The problem at this site on the SEC7 domain-containing protein is how to cover a greasy stretch of helix surface that is bordered by charged side chains and a loop with exposed backbone. A binder has to fit the nonpolar part while accommodating the polar groups around it. Here the binder is a helical miniprotein of 70 residues. All the structures and outcomes below come from computation, and none has been measured.

Target sequence: MSVNYEAVSQREELFKKGCDIFNQDPKKGLQFLIDNNLVHQEAEDVAQFFHSYQDVLDKTVIGDFLAENTKYHKEVMNVYFDQLDFNKMDFLAAFRKFLAGCHLPREATKIDRLMEKFAARYCECNSNLGIFASDDAAYVKKKRTKEDFIKMNRGINDGRDLPEEFLSKIYDEIENEEIKL

Starting binder: MRRSLQTAYEALQKVIARAPVGVSPEEYAELLEELFEQYEPDEEDVAFFREMARKKGFPEELERLIRRFR

Predicted complex (target, then binder):
Amino acid sequence: MSVNYEAVSQREELFKKGCDIFNQDPKKGLQFLIDNNLVHQEAEDVAQFFHSYQDVLDKTVIGDFLAENTKYHKEVMNVYFDQLDFNKMDFLAAFRKFLAGCHLPREATKIDRLMEKFAARYCECNSNLGIFASDDAAYVKKKRTKEDFIKMNRGINDGRDLPEEFLSKIYDEIENEEIKL
Amino acid sequence: MRRSLQTAYEALQKVIARAPVGVSPEEYAELLEELFEQYEPDEEDVAFFREMARKKGFPEELERLIRRFR
Repeated sequence: MSVNYEAVSQREELFKKGCDIFNQDPKKGLQFLIDNNLVHQEAEDVAQFFHSYQDVLDKTVIGDFLAENTKYHKEVMNVYFDQLDFNKMDFLAAFRKFLAGCHLPREATKIDRLMEKFAARYCECNSNLGIFASDDAAYVKKKRTKEDFIKMNRGINDGRDLPEEFLSKIYDEIENEEIKL
Repeated sequence: MRRSLQTAYEALQKVIARAPVGVSPEEYAELLEELFEQYEPDEEDVAFFREMARKKGFPEELERLIRRFR
């Protein structure tokens, strides 16, 4: 049995080149990788590519790509988050896992889109845990209220809380979308 | 135009408000730290968060976080 080491080395060089192109121009880089049969164009394969090569791909470029407002990019984003498992994971751990693989972009609408998708995925993974943890009652899913938000955001500085009026104002501004871009 | 870190902070607050399980004050501070590390706050960001802390409360973790990045 013989192995063509020259062909393996060439494929590895093309892959590295494609990743370098991706970090400069993701559309061109992804097309280069697809054209050379290194990555398949289906959303599942592109999402898996992003998860598998986070060490060589620019995470901000990944985040920006996922948040693009086209049918194809949304499909890739949906599958990318479907491949993230937040089951039985607290919010902080899930947030860190999310950011370990892609960074938030600079554009406000893209930031909102990724954060909304993260929130939806986290709730999806943990809504069934509420039923599953009903014996403990701690996992029962509930919708947060303004009072829950205020309690959640109370300060830890010597036991003093952030002013309730401040937290209430932030909640109302978020609910009413008073903070505009 | 609203700055990226401030936008991410506001988006994080919206996400936390909708989460099915509460976030402790310590977890909240650590989530903010993740954003500060990613966006590397500039002088306008630091001023924004410092003024917020001064006017509205005394979260020493937030002040400590701000000092670490500027």

At the start, binder helices 1 and 2 cover target F91, L92, F95 and M115, while binder Q38 and Y39 meet the target's H103 to R106 loop. Each design is compared with the template, meaning the best sequence so far. Mutations always refer to the binder.

A8S ranks lower than the starting template. In helix 1, both alanine and serine only graze target L104, I111 and M115, so the contacts say little. One possibility is that a hydroxyl is poorly satisfied among these nonpolar neighbours.

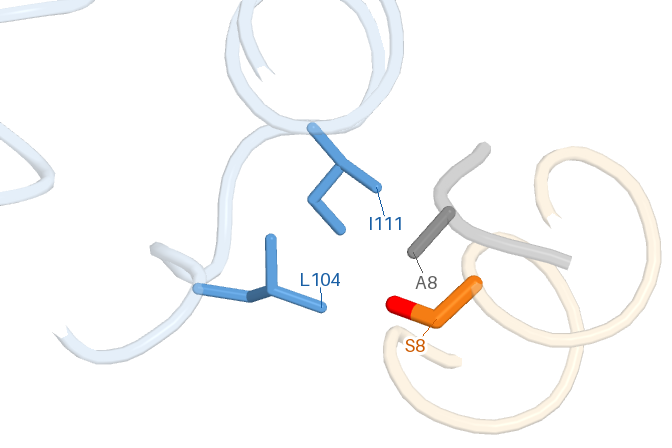
A8S beside target L104 and I111, with the old side chain gray, the new one orange and target residues blue. Each close-up shows one of several predicted models, with close polar atoms joined by dashes; the description keeps to bonds found in a majority of the models.

With Y39I/E61T, predicted binding is weaker. Y39, in the loop after helix 2, lies against target L104 and hydrogen-bonds to the P105 backbone, whereas isoleucine makes no lasting contact. Position 61 is off the interface either way, so the loss at 39 is the likelier cause.

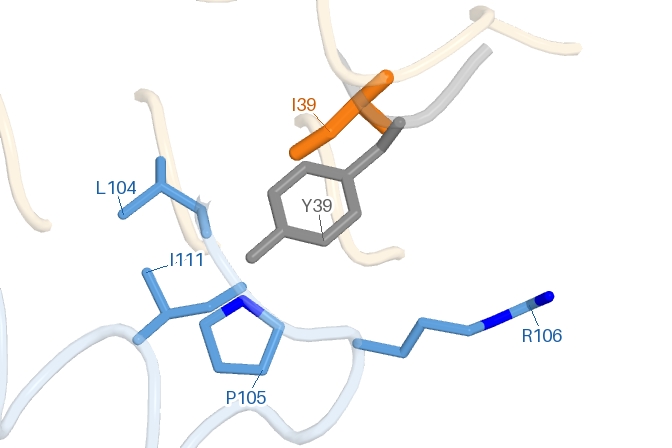
Y39I with target L104, P105, R106 and I111.

Q13M leaves the ranking essentially unchanged. Neither side chain at this helix 1 position holds a contact with the target, so the added hydrophobicity apparently goes unused.

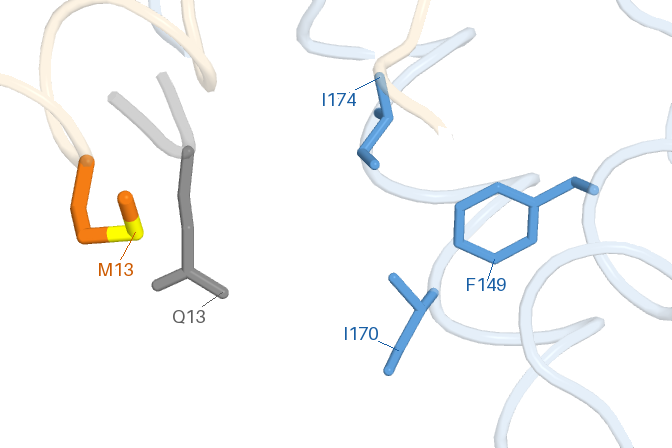
Q13M with target F149, I170 and I174.

For V23A/Y39W, the predicted effect is strongly negative. Tryptophan reaches target L104, R106 and I111 but gives up the backbone hydrogen bond. In the loop between helices 1 and 2, shortening V23 removes its contact with target F91 and leaves only a brush with M152. Binder P20 also comes off target Y122. Either mutation could be responsible.

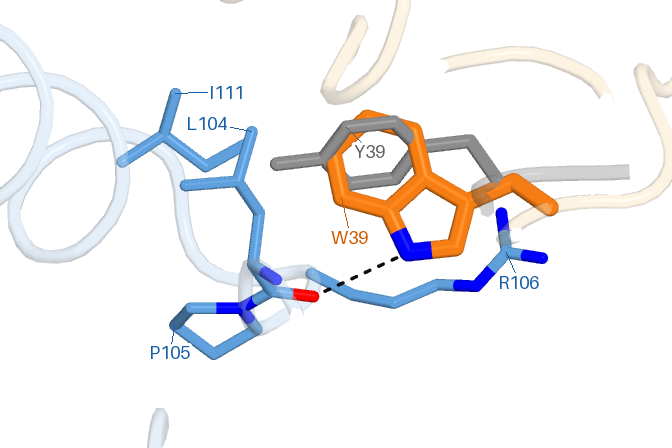
Y39W with target L104, P105, R106 and I111, the old binder superimposed on the new pose.

V15A is predicted to strengthen binding and becomes the template. Valine in helix 1 touches target F91, M115, F118 and A119, and alanine keeps only F91. However, the binder repositions, and its A19 now meets target Y122. My inference is that the branched valine props the helix away from the surface and a methyl lets it settle. Alanine also suits a helix better.

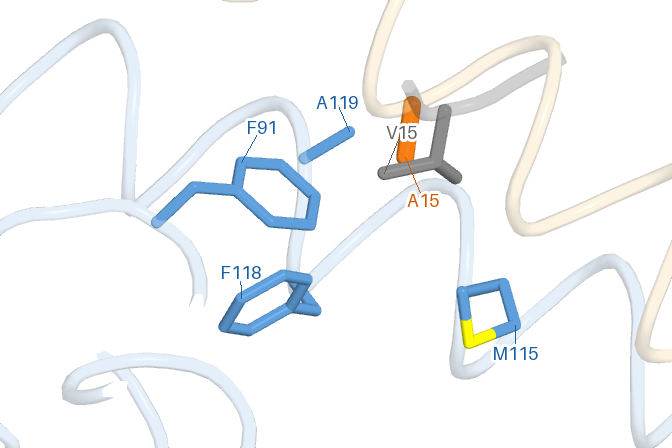
V15A against target F91, M115, F118 and A119.

P25A/E30Q/Y39F ranks about level with that template and is not kept. Position 25 contributes no contact. In helix 2, Q30 stays against target L92 and replaces the R96 salt bridge with a hydrogen bond. F39 loses the hydrogen bond to P105 but retains L104 and R106 and adds I111. Elsewhere, binder Y28 reaches target M152, and the Q38 backbone bonds to R106. Gains and losses may cancel.

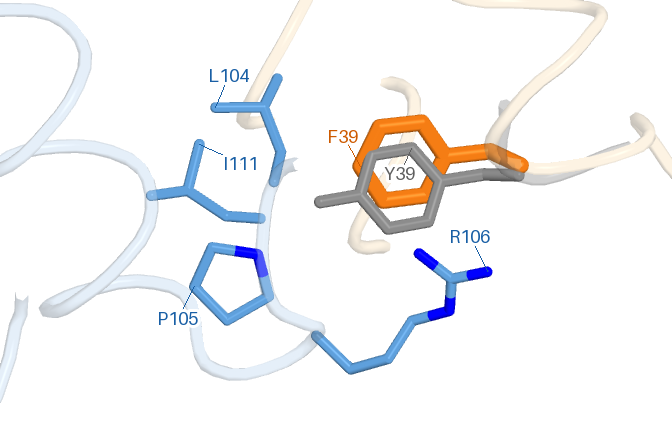
Y39F with target L104, P105, R106 and I111.

Q38Y/Y39L is expected to hurt. At the end of helix 2, Y38 keeps target H103 and gains L99, but the glutamine's hydrogen bond to the L104 backbone is gone. L39 only skims the loop and loses the bond to P105. Giving up both backbone bonds, along with the ring at 39, plausibly outweighs the new nonpolar contact.

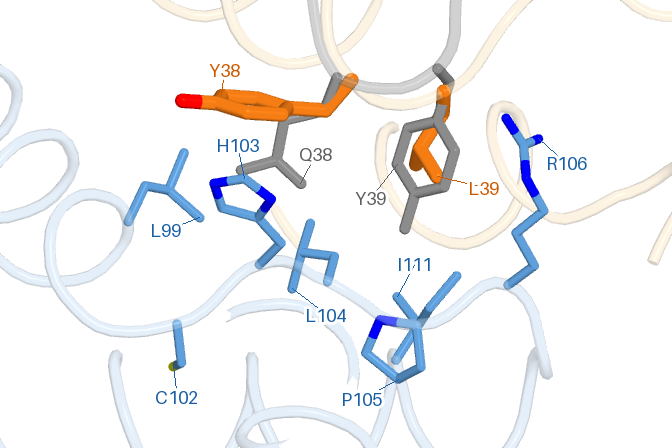
Q38Y/Y39L with target L99, I111 and the C102 to R106 stretch.

E30Y/G57E makes little predicted difference, so the template stands. Tyrosine still rests on target L92 without the salt bridge to R96, and loop position 57 stays clear of the target. Binder Y39 also loses touch with R106. As with E30Q, the charge at 30 looks dispensable, perhaps because binder E34 also pairs with R96.

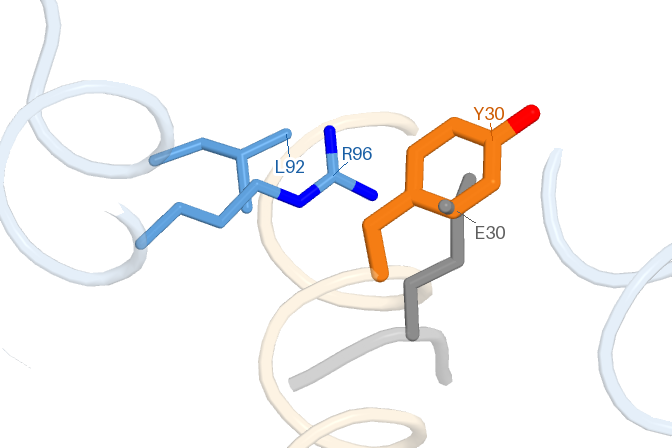
E30Y with target L92 and R96, the old binder superimposed on the new pose.

On its own, P25A ranks about the same as the template. Neither proline nor alanine at the start of helix 2 engages the target, which fits a tolerant position.

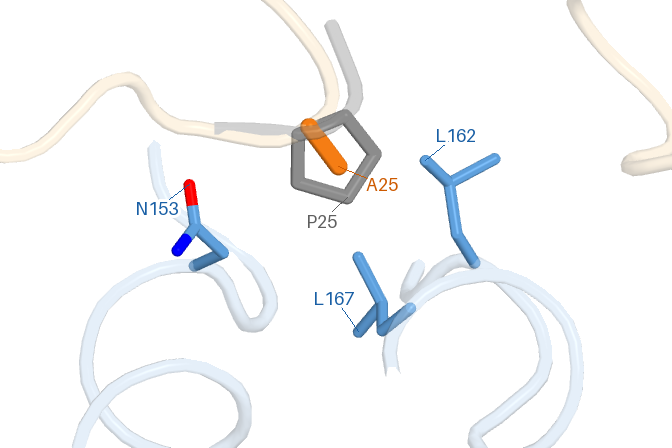
P25A with target N153, L162 and L167, the old binder superimposed on the new pose.

Predicted binding is much weaker for V23A/E34D/Y39D. A23 again lets go of target F91. The shorter D34 in helix 2 preserves the R96 salt bridge but no longer reaches F95. D39 pairs with R106 at the expense of the L104 contact and the P105 hydrogen bond. Binder S4 also loses its bond to the R106 backbone, and binder E27 leaves L92. The blame cannot be divided, but the new salt bridge does not offset the losses.

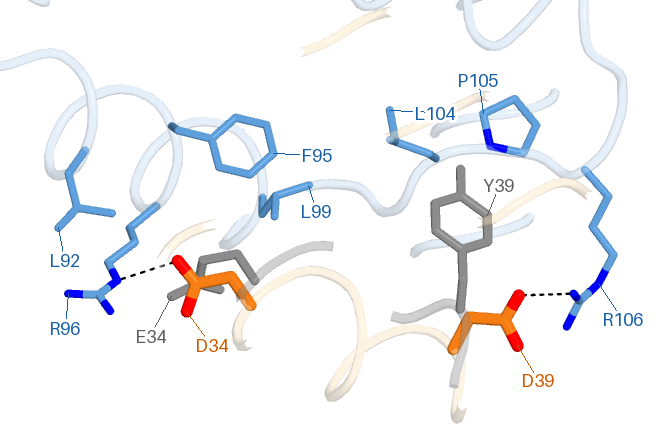
E34D/Y39D with target L92, F95, R96, L99, L104, P105 and R106.

The predicted effect of A17Y is neutral, and it is not kept. Alanine in helix 1 just brushes target K151, while tyrosine meets Y171 and hydrogen-bonds to E175. Binder Y28 also picks up M152. These contacts lie outside the main patch, and why they bring no gain is unclear.

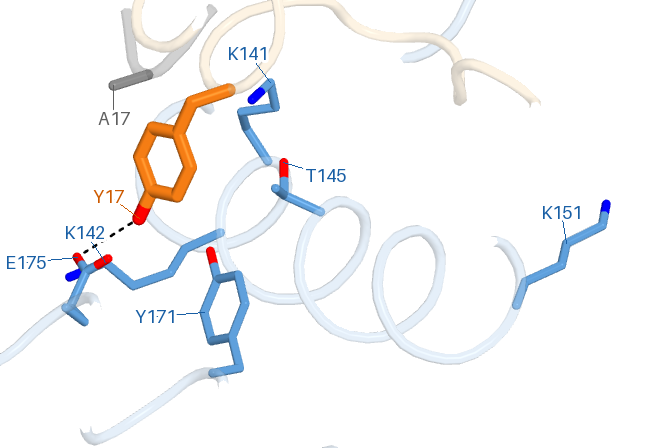
A17Y with target K141, K142, T145, K151, Y171 and E175.

A8L/V21Q/Y28Q ranks far lower. Leucine makes fuller contact with target L104, I111 and M115 than alanine does. Loop residue 21 stays marginal, trading light contact with target Y122 and Y139 for M89, D90 and Y122, and position 28 has no firm target contact before or after. The contacts do not explain the drop. Leucine might wedge the surfaces apart, or the glutamines might disturb the binder's own fold.

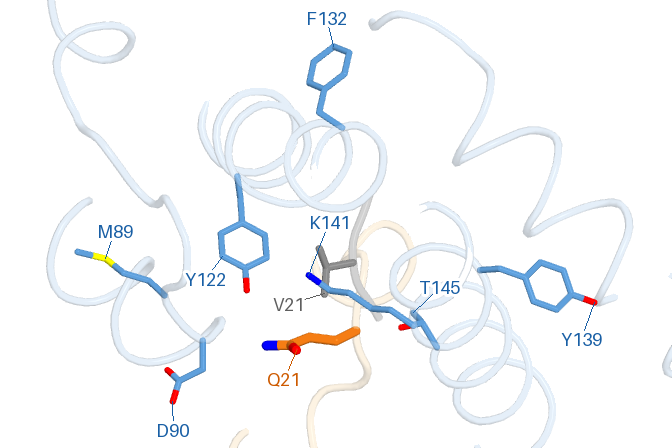
V21Q with nearby target residues, including M89, D90, Y122 and Y139.

S4P/E10R/L62M is expected to help, and all three mutations enter the template. P4 stays against target R106 but loses serine's hydrogen bond to its backbone. Positions 10 and 62 remain off the interface. The binder shifts, and its Y39 gains a hydrogen bond to the target L104 backbone. Proline is often comfortable in a helix's first turn, but no single mutation can be credited.

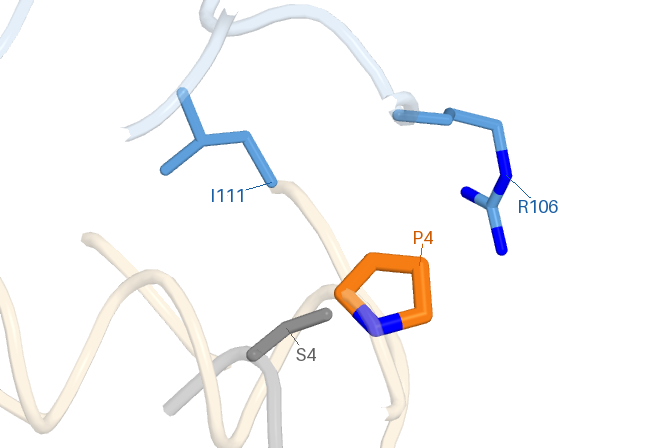
S4P beside target R106 and I111.

For A15V/P20V, the predicted effect is negative. Valine at 15 recovers target M115, F118 and A119, while loop residue 20 leaves Y122 for R144 and M152. Binder S24, P25 and Y28 find target N157, L162 and F166, but A19 loses F91 and Y39 loses its bond to L104. This agrees with the earlier preference for alanine at 15, although removing the rigid proline may matter too.

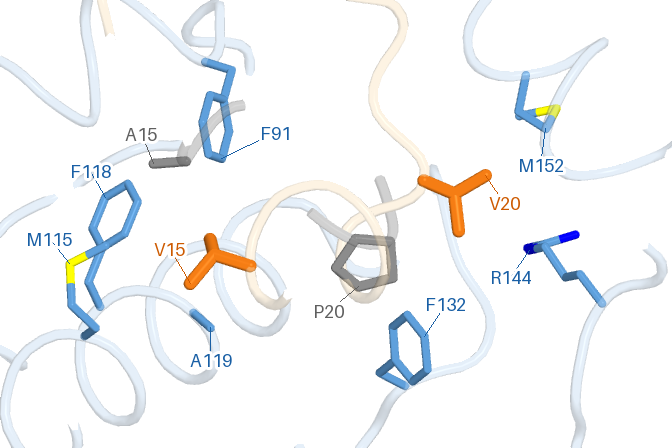
A15V/P20V with target F91, M115, F118, A119, F132, R144 and M152.

Q13D/Y39F ranks higher and becomes the template. Position 13 still has no stable target contact. Phenylalanine gives up tyrosine's hydrogen bonds to the L104 and P105 backbone, and its ring lies against target L104, P105 and R106. A good ring fit can apparently stand in for those bonds. Still, Y39F appeared earlier in a neutral design, so Q13D or the changed background may contribute.

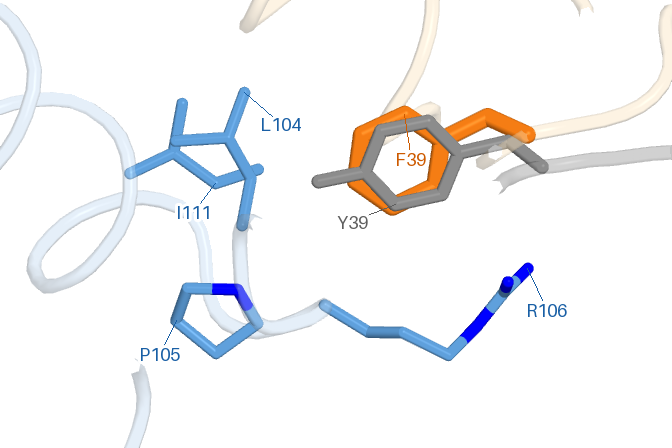
Y39F against target L104, P105, R106 and I111.

With P4Y/A19V, predicted binding hardly changes, and the template stays. Y4 keeps target R106, hydrogen-bonds to its backbone and adds E107 and I111, while V19 touches F91 and Y122 as alanine did. The binder's Q38 backbone also bonds to R106. Meanwhile, binder R18 loses target A120, and binder P20 loses Y122 and N126, so gains at one end of helix 1 seem to be paid for at the other.

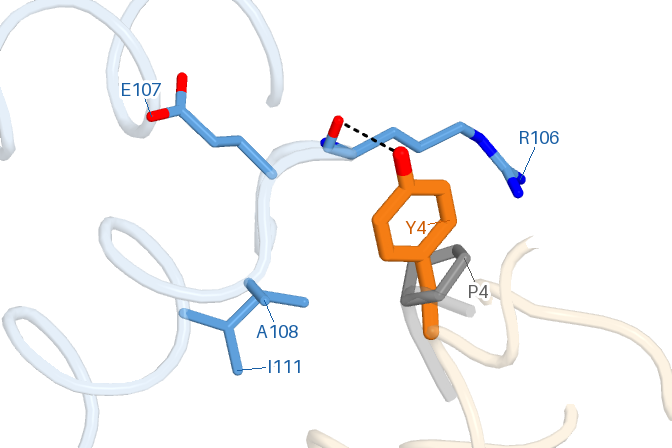
P4Y with target R106, E107, A108 and I111.

The best design overall carries S4P/E10R/Q13D/V15A/Y39F/L62M. It ranks far higher than the start, and its interface is predicted with confidence.

Final binder: MRRPLQTAYRALDKAIARAPVGVSPEEYAELLEELFEQFEPDEEDVAFFREMARKKGFPEEMERLIRRFR

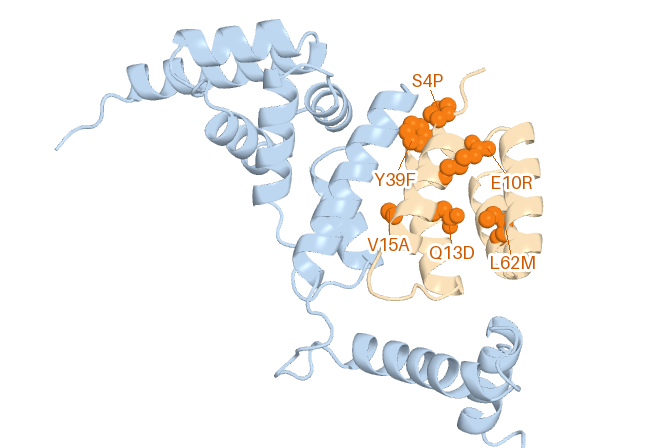
The final complex, with the target pale blue, the binder pale orange and side chains that differ from the start as orange spheres.

For this target, the predictions favor a closely fitted nonpolar centre. Binder A11, L12, A15, I16, A19, V23, L31 and L35 cover target F91, F95 and M115, and P20 rests on Y122, N126 and L129. The clearest preference is for alanine over valine at 15, since that mutation is tested alone. Alanine also looks the safest choice at 8. Keep V23 and P20, bearing in mind that their replacements rank lower only in combination with other mutations.

At the target's H103 to R106 loop, the predictions favor glutamine at binder 38, bonded to the L104 backbone, and phenylalanine or tyrosine at 39. Designs with isoleucine, leucine, tryptophan or aspartate at 39 all rank lower, though each carries other changes. Around the rim, the best design pairs binder R18 with target E116 and uses binder E34 to reach both F95 and R96, while the charge at 30 appears optional. Avoid trading nonpolar coverage for a salt bridge, and do not assume that a larger side chain with more contacts will strengthen predicted binding.